Researcher: How can a small protein hold on to a site that mixes oily side chains with strand backbones in need of hydrogen bonds? The target is a HAD family phosphatase from Pasteurella multocida.

Its sequence is: MLGLYELLHFLKARHIKMAVATSSFPKIIQAVFDKLKLWGYFILQCSADDEQLGKPHPAVYLKTIQKLGISSKECLVIEDSIVGLIAAKAANLRTFIVNTHYQNAQFAIADARLPTRLDVIKKLEDD

The starting minibinder is: MIRAVIYAMPNYSMVEIRDEDKALAAMRELEAKGLPYVVKKEPDGTHVIVVSDEAFRIARRYR

This is the structural model for those sequences.
Amino acid sequence: MLGLYELLHFLKARHIKMAVATSSFPKIIQAVFDKLKLWGYFILQCSADDEQLGKPHPAVYLKTIQKLGISSKECLVIEDSIVGLIAAKAANLRTFIVNTHYQNAQFAIADARLPTRLDVIKKLEDD
Amino acid sequence: MIRAVIYAMPNYSMVEIRDEDKALAAMRELEAKGLPYVVKKEPDGTHVIVVSDEAFRIARRYR
Repeated sequence: MLGLYELLHFLKARHIKMAVATSSFPKIIQAVFDKLKLWGYFILQCSADDEQLGKPHPAVYLKTIQKLGISSKECLVIEDSIVGLIAAKAANLRTFIVNTHYQNAQFAIADARLPTRLDVIKKLEDD
Repeated sequence: MIRAVIYAMPNYSMVEIRDEDKALAAMRELEAKGLPYVVKKEPDGTHVIVVSDEAFRIARRYR
């Protein structure tokens, strides 16, 4: 939770489009969005419809960038898992790992490894 | 230039806790650790806690 709304506000203020890529069922995502009040931030929620194509398969990310209509070079993925990192990199997306174990070598293929969402803000501000 | 951010949602699971005191204890620990969760109380008093990986491991201990 820490830094989530700060990051969402930062991105919204800069008119950066926001999408969710998920393996979760739509009903669960609806409950999460209702509770966390996320409906005003994300323009798109994508899931892999076929479980055989779930992460680490890149299908959910390929579907997401297709629906966004934005070049993959202009997209950033924020991930917290190794299977998600593999999926995003397989889709040729710039990917930041954000979690408490970010220094673990399994995440070495990430374009950045950061402990918090506040660090994502700091990194994006330096651009 | 970044024009879009794709946020990966965790793979959420549901934990059902019938005992109200245990459900409240689970939620207090999750809040203390800053772990996000969603709760729905069913008519029979069961709390369904929607949680991700670390939070799931914590919440299931209170079943």

Modeller: The structures and binding effects here are inferred by computation, not observed. The binder's first strand pairs with two target strands, around A19 and I78, while other binder residues meet the target helix that includes I28 and K35.

Researcher: Will P36F let the binder engage the target more strongly?

Modeller: Yes, it is predicted to, and it is kept. In this binder loop, proline touches only target M1. Phenylalanine also reaches V32, K35 and L36, probably burying more of the helix's nonpolar surface.

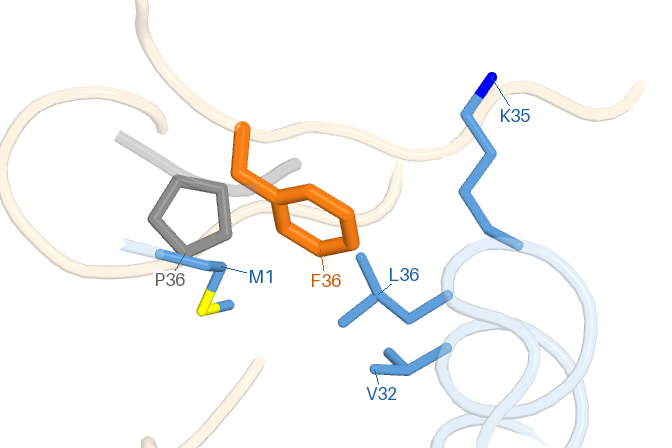
P36F near target M1, V32, K35 and L36, with the old side chain gray, the new one orange and target residues blue. Throughout, dashed lines are the polar contacts of just the one model drawn; the text follows the consensus of the predictions, so the two can differ.

Researcher: Any binding benefit from F36D?

Modeller: None. It's a predicted liability, so F36 stays. Aspartate loses the ring's contacts with target M1, V32, K35 and L36, and forms no lasting salt bridge with that lysine. The patch appears to prefer nonpolar bulk.

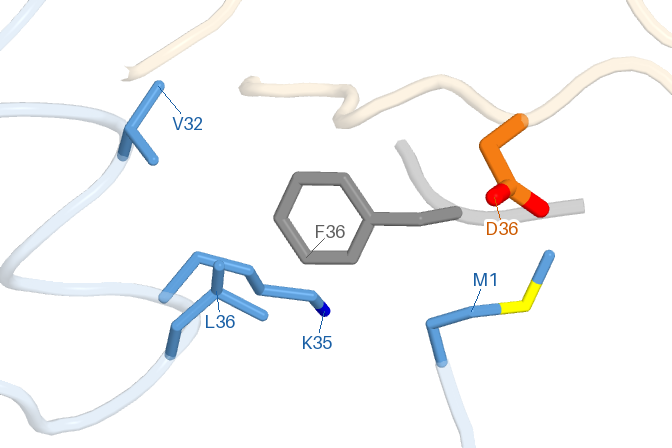
F36D near target M1, V32, K35 and L36.

Researcher: Does Y7Q with P10H weaken the interaction?

Modeller: Yes, the pair weakens the modelled interaction and is dropped. In the first strand, glutamine keeps tyrosine's backbone pairing and hydrogen-bonds to target R117. In the following loop, histidine adds a hydrogen bond to target D80, but binder F36 loses target V32. These polar bonds may not repay the cost of shedding water.

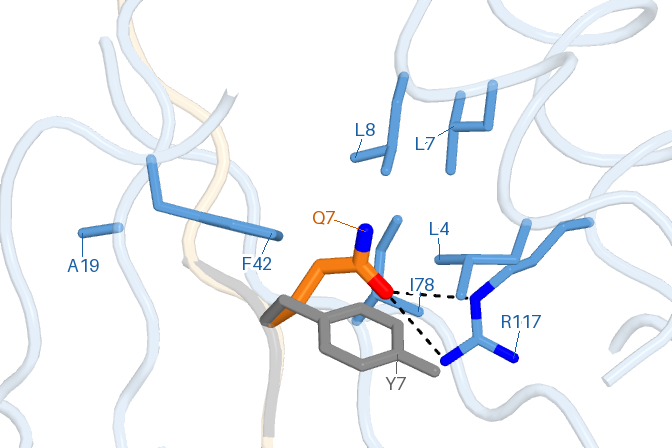
Y7Q near target A19, F42, I78 and R117.

Researcher: Will M1S with Y7F make the binder hold more strongly?

Modeller: Yes, predicted binding improves, making this the best design so far. Binder residue 1 only grazes the target either way. Phenylalanine keeps tyrosine's contacts with target F42 and I78 and adds L7, L8, L11 and M18. Without the hydroxyl, the ring may settle better into this oily pocket.

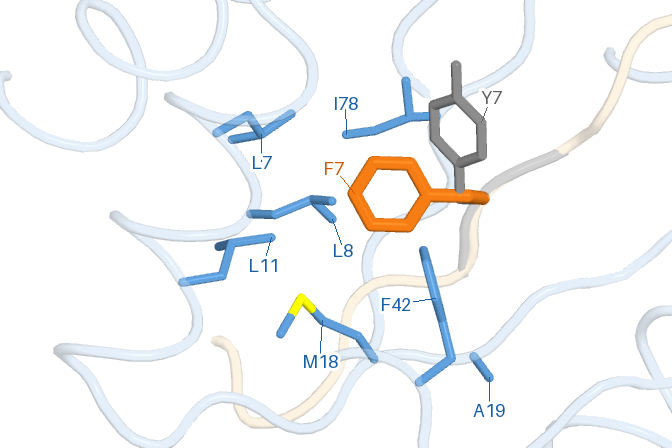
Y7F among target L7, L8, L11, M18, F42 and I78.

Researcher: Any benefit from F7H with V38Q?

Modeller: None. The variant is a large predicted liability and is discarded. Of the pocket side chains, histidine touches only target F42. In the binder's third strand, glutamine keeps target A31 but loses K35. Both put polar groups where nonpolar ones sit, and either could be responsible.

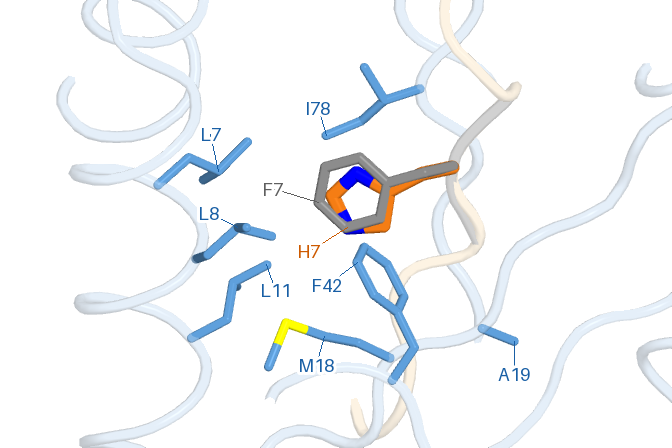
F7H near target L7, L8, L11, M18, F42 and I78.

Researcher: Does the reversal S1M weaken the interaction?

Modeller: No, the computed interaction is essentially unaffected, and S1 stays. Serine skims target E74, and methionine skims K73 and E74. That points to Y7F as the source of the earlier paired gain.

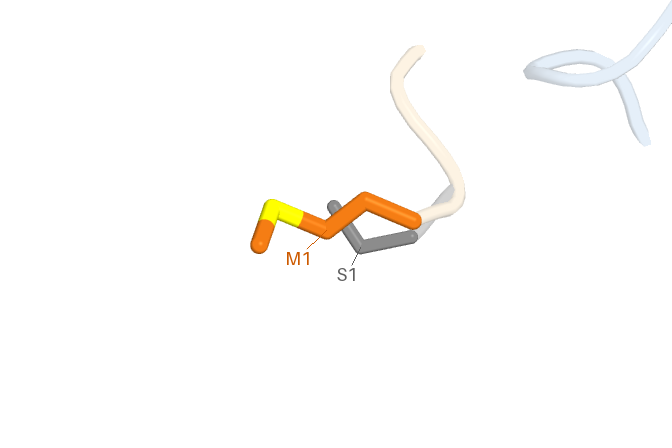
S1M, with no target residue close enough to be drawn.

Researcher: Will A4W with M9V give a stronger hold?

Modeller: No, a weaker one is predicted, so neither is kept. Tryptophan in the first strand adds contacts including target M18, I43 and L68, but binder I6 loses target L68 and V77, perhaps through crowding. In the loop, valine keeps target V20 but loses T22, I29 and V32, which the longer methionine reaches.

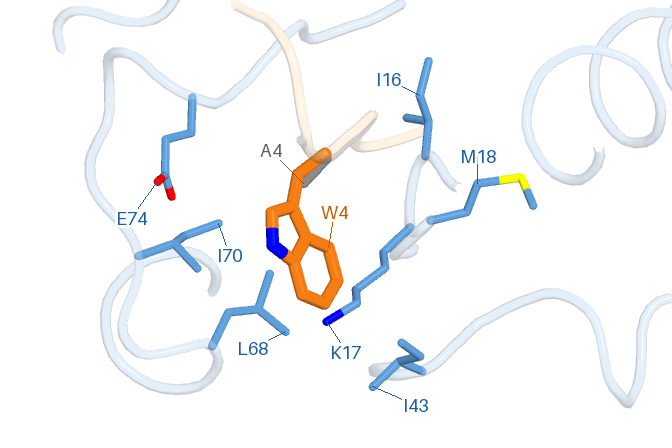
A4W near target K17, M18, I43, L68 and I70.

Researcher: Any binding benefit from F7Y with F36L?

Modeller: None. Predicted binding suffers badly, so both phenylalanines stay. Tyrosine trades target L7, L8, L11 and M18 for L4 and a hydrogen bond to R117. Leucine keeps target L36 but loses M1 and K35. Both nonpolar patches seem less well covered.

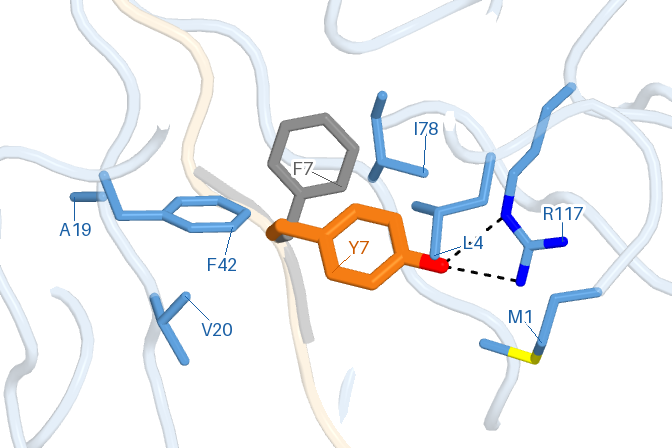
F7Y near target L4, F42, I78 and R117.

Researcher: Does P10G weaken the interaction?

Modeller: Yes, it is expected to, and P10 remains. Proline only brushes target S24 and D80. Glycine gains a backbone hydrogen bond to S24, but neighbouring binder M9 loses target V20. Proline's value may lie in stiffening the loop.

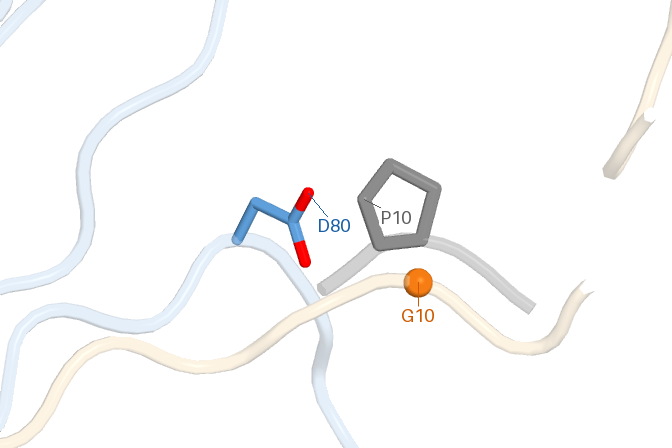
P10G near target D80.

Researcher: Will M9W let the binder engage more strongly?

Modeller: No, far less strongly in the prediction, so M9 stays. Tryptophan keeps target V20 and V32 and adds M1, F33 and L38, but loses T22 and I29. A slim, flexible chain may fit this space better than a broad, rigid ring.

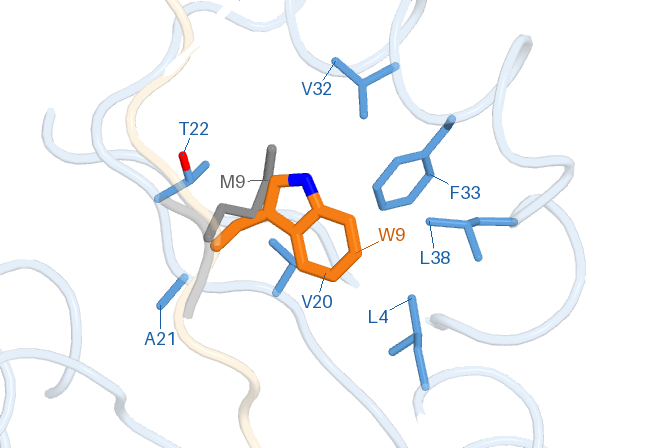
M9W near target V20, T22, V32, F33 and L38.

Researcher: Any benefit from M14F with Y37R?

Modeller: None. The pair is a large computed liability and is set aside. In the second strand, methionine lies against target K27 and I28, while phenylalanine keeps only I28. Loop residue 37 grazes target K35 either way, but adjacent binder F36 loses target M1 and K35, so some harm may be indirect.

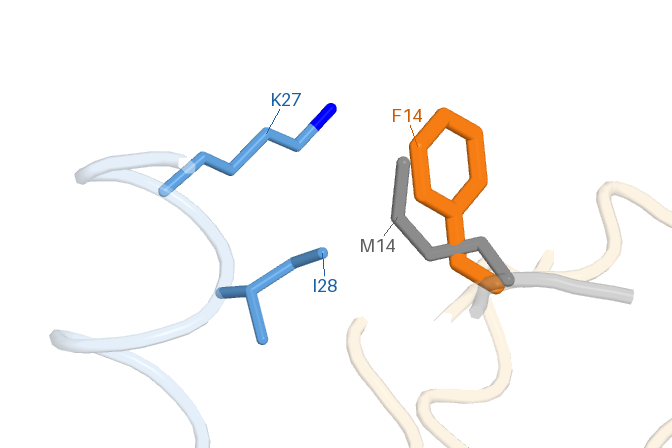
M14F near target K27 and I28.

Researcher: Does P10K with V38Y weaken the interaction?

Modeller: Yes, the modelled interaction weakens greatly, and the variant is dropped. Lysine, like proline, only skims target S24 and D80, forming no salt bridge. Tyrosine keeps target K35 but loses A31. A looser loop or excess bulk against the helix could be responsible.

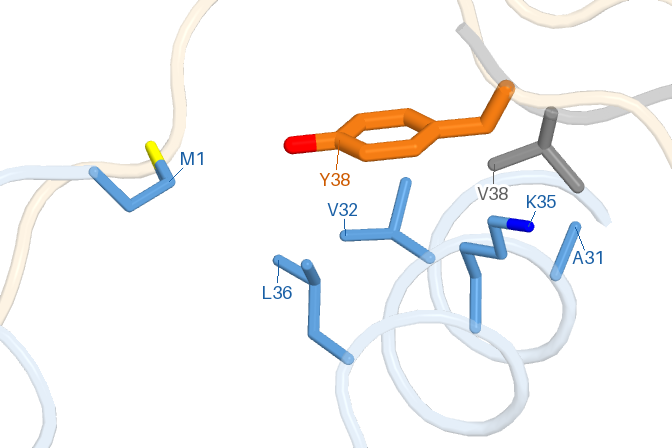
V38Y near target A31, V32 and K35.

Researcher: Will A4L with Y12G strengthen binding?

Modeller: No, predicted binding is much weaker, so neither is kept. Leucine adds target M18, L68, I70 and C75, while binder I6 again loses L68. Glycine gains a backbone hydrogen bond to target S24 but removes the loop's ring from I28 and V32, probably exposing oily surface.

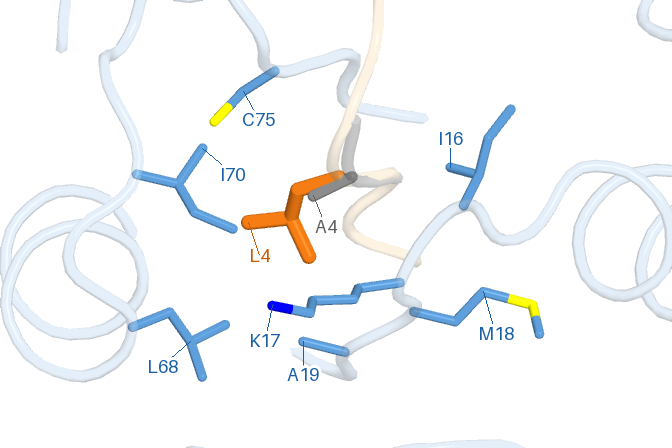
A4L near target K17, M18, L68, I70 and C75.

Researcher: Any binding benefit from F7L with M9K?

Modeller: None. The predicted loss is large, and both substitutions are discarded. Leucine keeps target F42 and I78 but misses L7, L8, L11 and M18. Lysine only brushes V20, T22 and I29, where methionine rests closely, and its charge probably suits that mostly nonpolar space poorly.

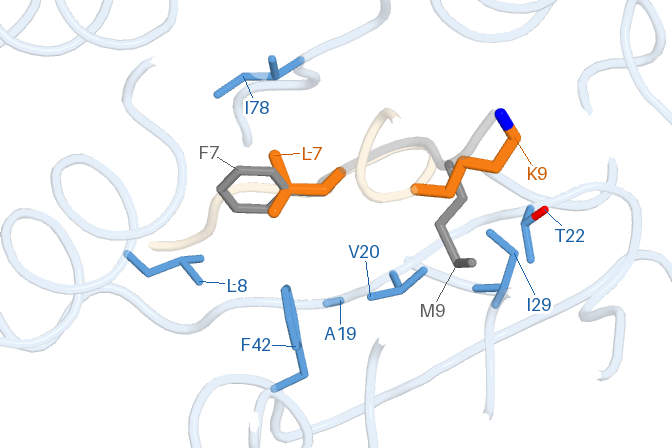
F7L and M9K near target V20, T22, I29, F42 and I78.

Researcher: Does V50I with D53G weaken the interaction?

Modeller: No, the predicted interaction tightens, and this becomes the best design so far. Residue 50, in the fourth strand, only grazes target I28, A31 and V32 before and after. Loop residue 53 has no lasting target contact in either form. The contacts don't explain the gain or show which substitution supplies it.

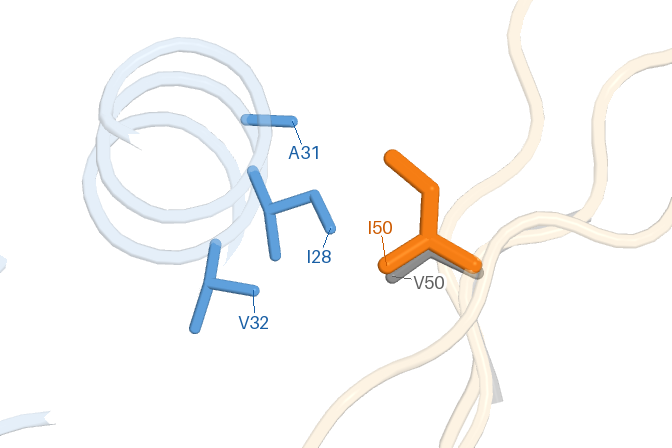
V50I near target I28, A31 and V32.

Researcher: Will I2V let the binder engage more strongly?

Modeller: No, about as strongly by prediction, so I2 stays. Both side chains rest on target L76 from the binder's opening loop, and the extra carbon seems dispensable.

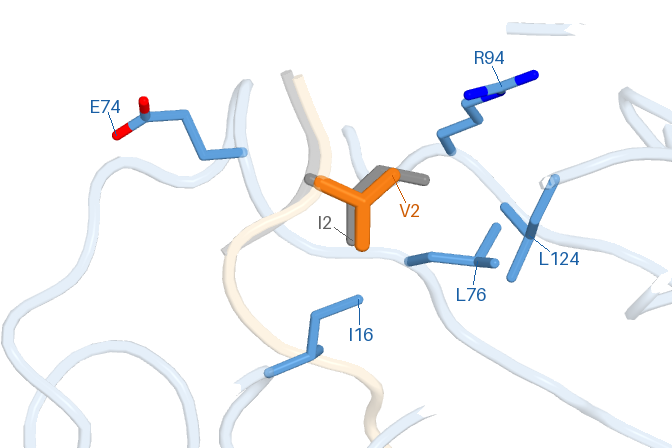
I2V near target I16, E74 and L76.

Researcher: Any benefit from V38S?

Modeller: None. It's a large predicted liability, so V38 stays. Serine still touches target A31 and K35 and hydrogen-bonds to the A31 backbone, but loses V32. That bond apparently cannot replace valine's nonpolar fit.

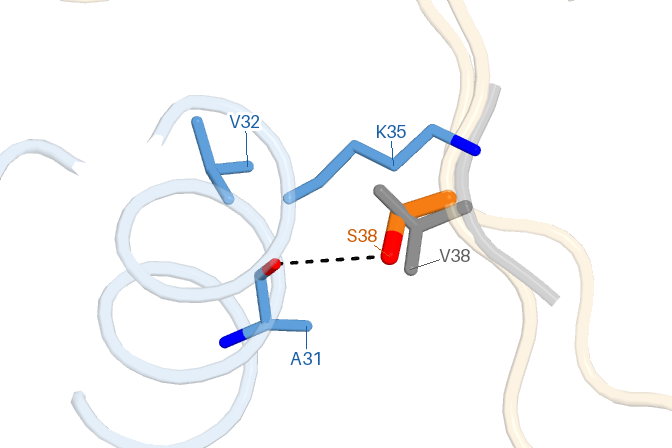
V38S near target A31, V32 and K35.

Researcher: Which design comes out best overall?

Modeller: The one carrying M1S, Y7F, P36F, V50I and D53G. Its predicted binding is far better than the start's, and its interface is modelled with confidence.

Its sequence is: SIRAVIFAMPNYSMVEIRDEDKALAAMRELEAKGLFYVVKKEPDGTHVIIVSGEAFRIARRYR

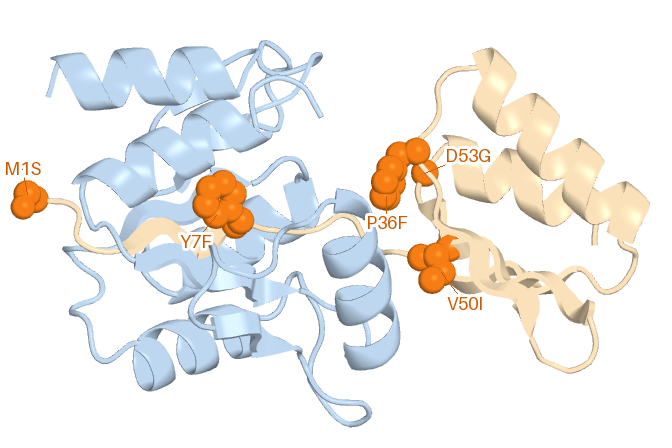
The final complex, with the target pale blue, the binder pale orange and side chains that differ from the start as orange spheres.

Researcher: What does this target want from a binder?

Modeller: The predictions favor backbone pairing from binder residues 3 to 8, with nonpolar V5 and I6, and phenylalanine at 7 in the pocket around target L11 and F42. Against the target helix, they favor flexible methionine at 9, phenylalanine at 36 and compact, nonpolar valine at 38, with proline at 10 in the nearby loop. Binder A4, Y12 and M14 look worth keeping, as do I50 and G53, though that evidence comes only from paired substitutions.

They disfavor a ring hydroxyl at 7, tryptophan at 9, glycine at 10, aspartate at 36 and serine at 38. Variants that gain a hydrogen bond while giving up well-fitted nonpolar contact repeatedly have weaker predicted binding.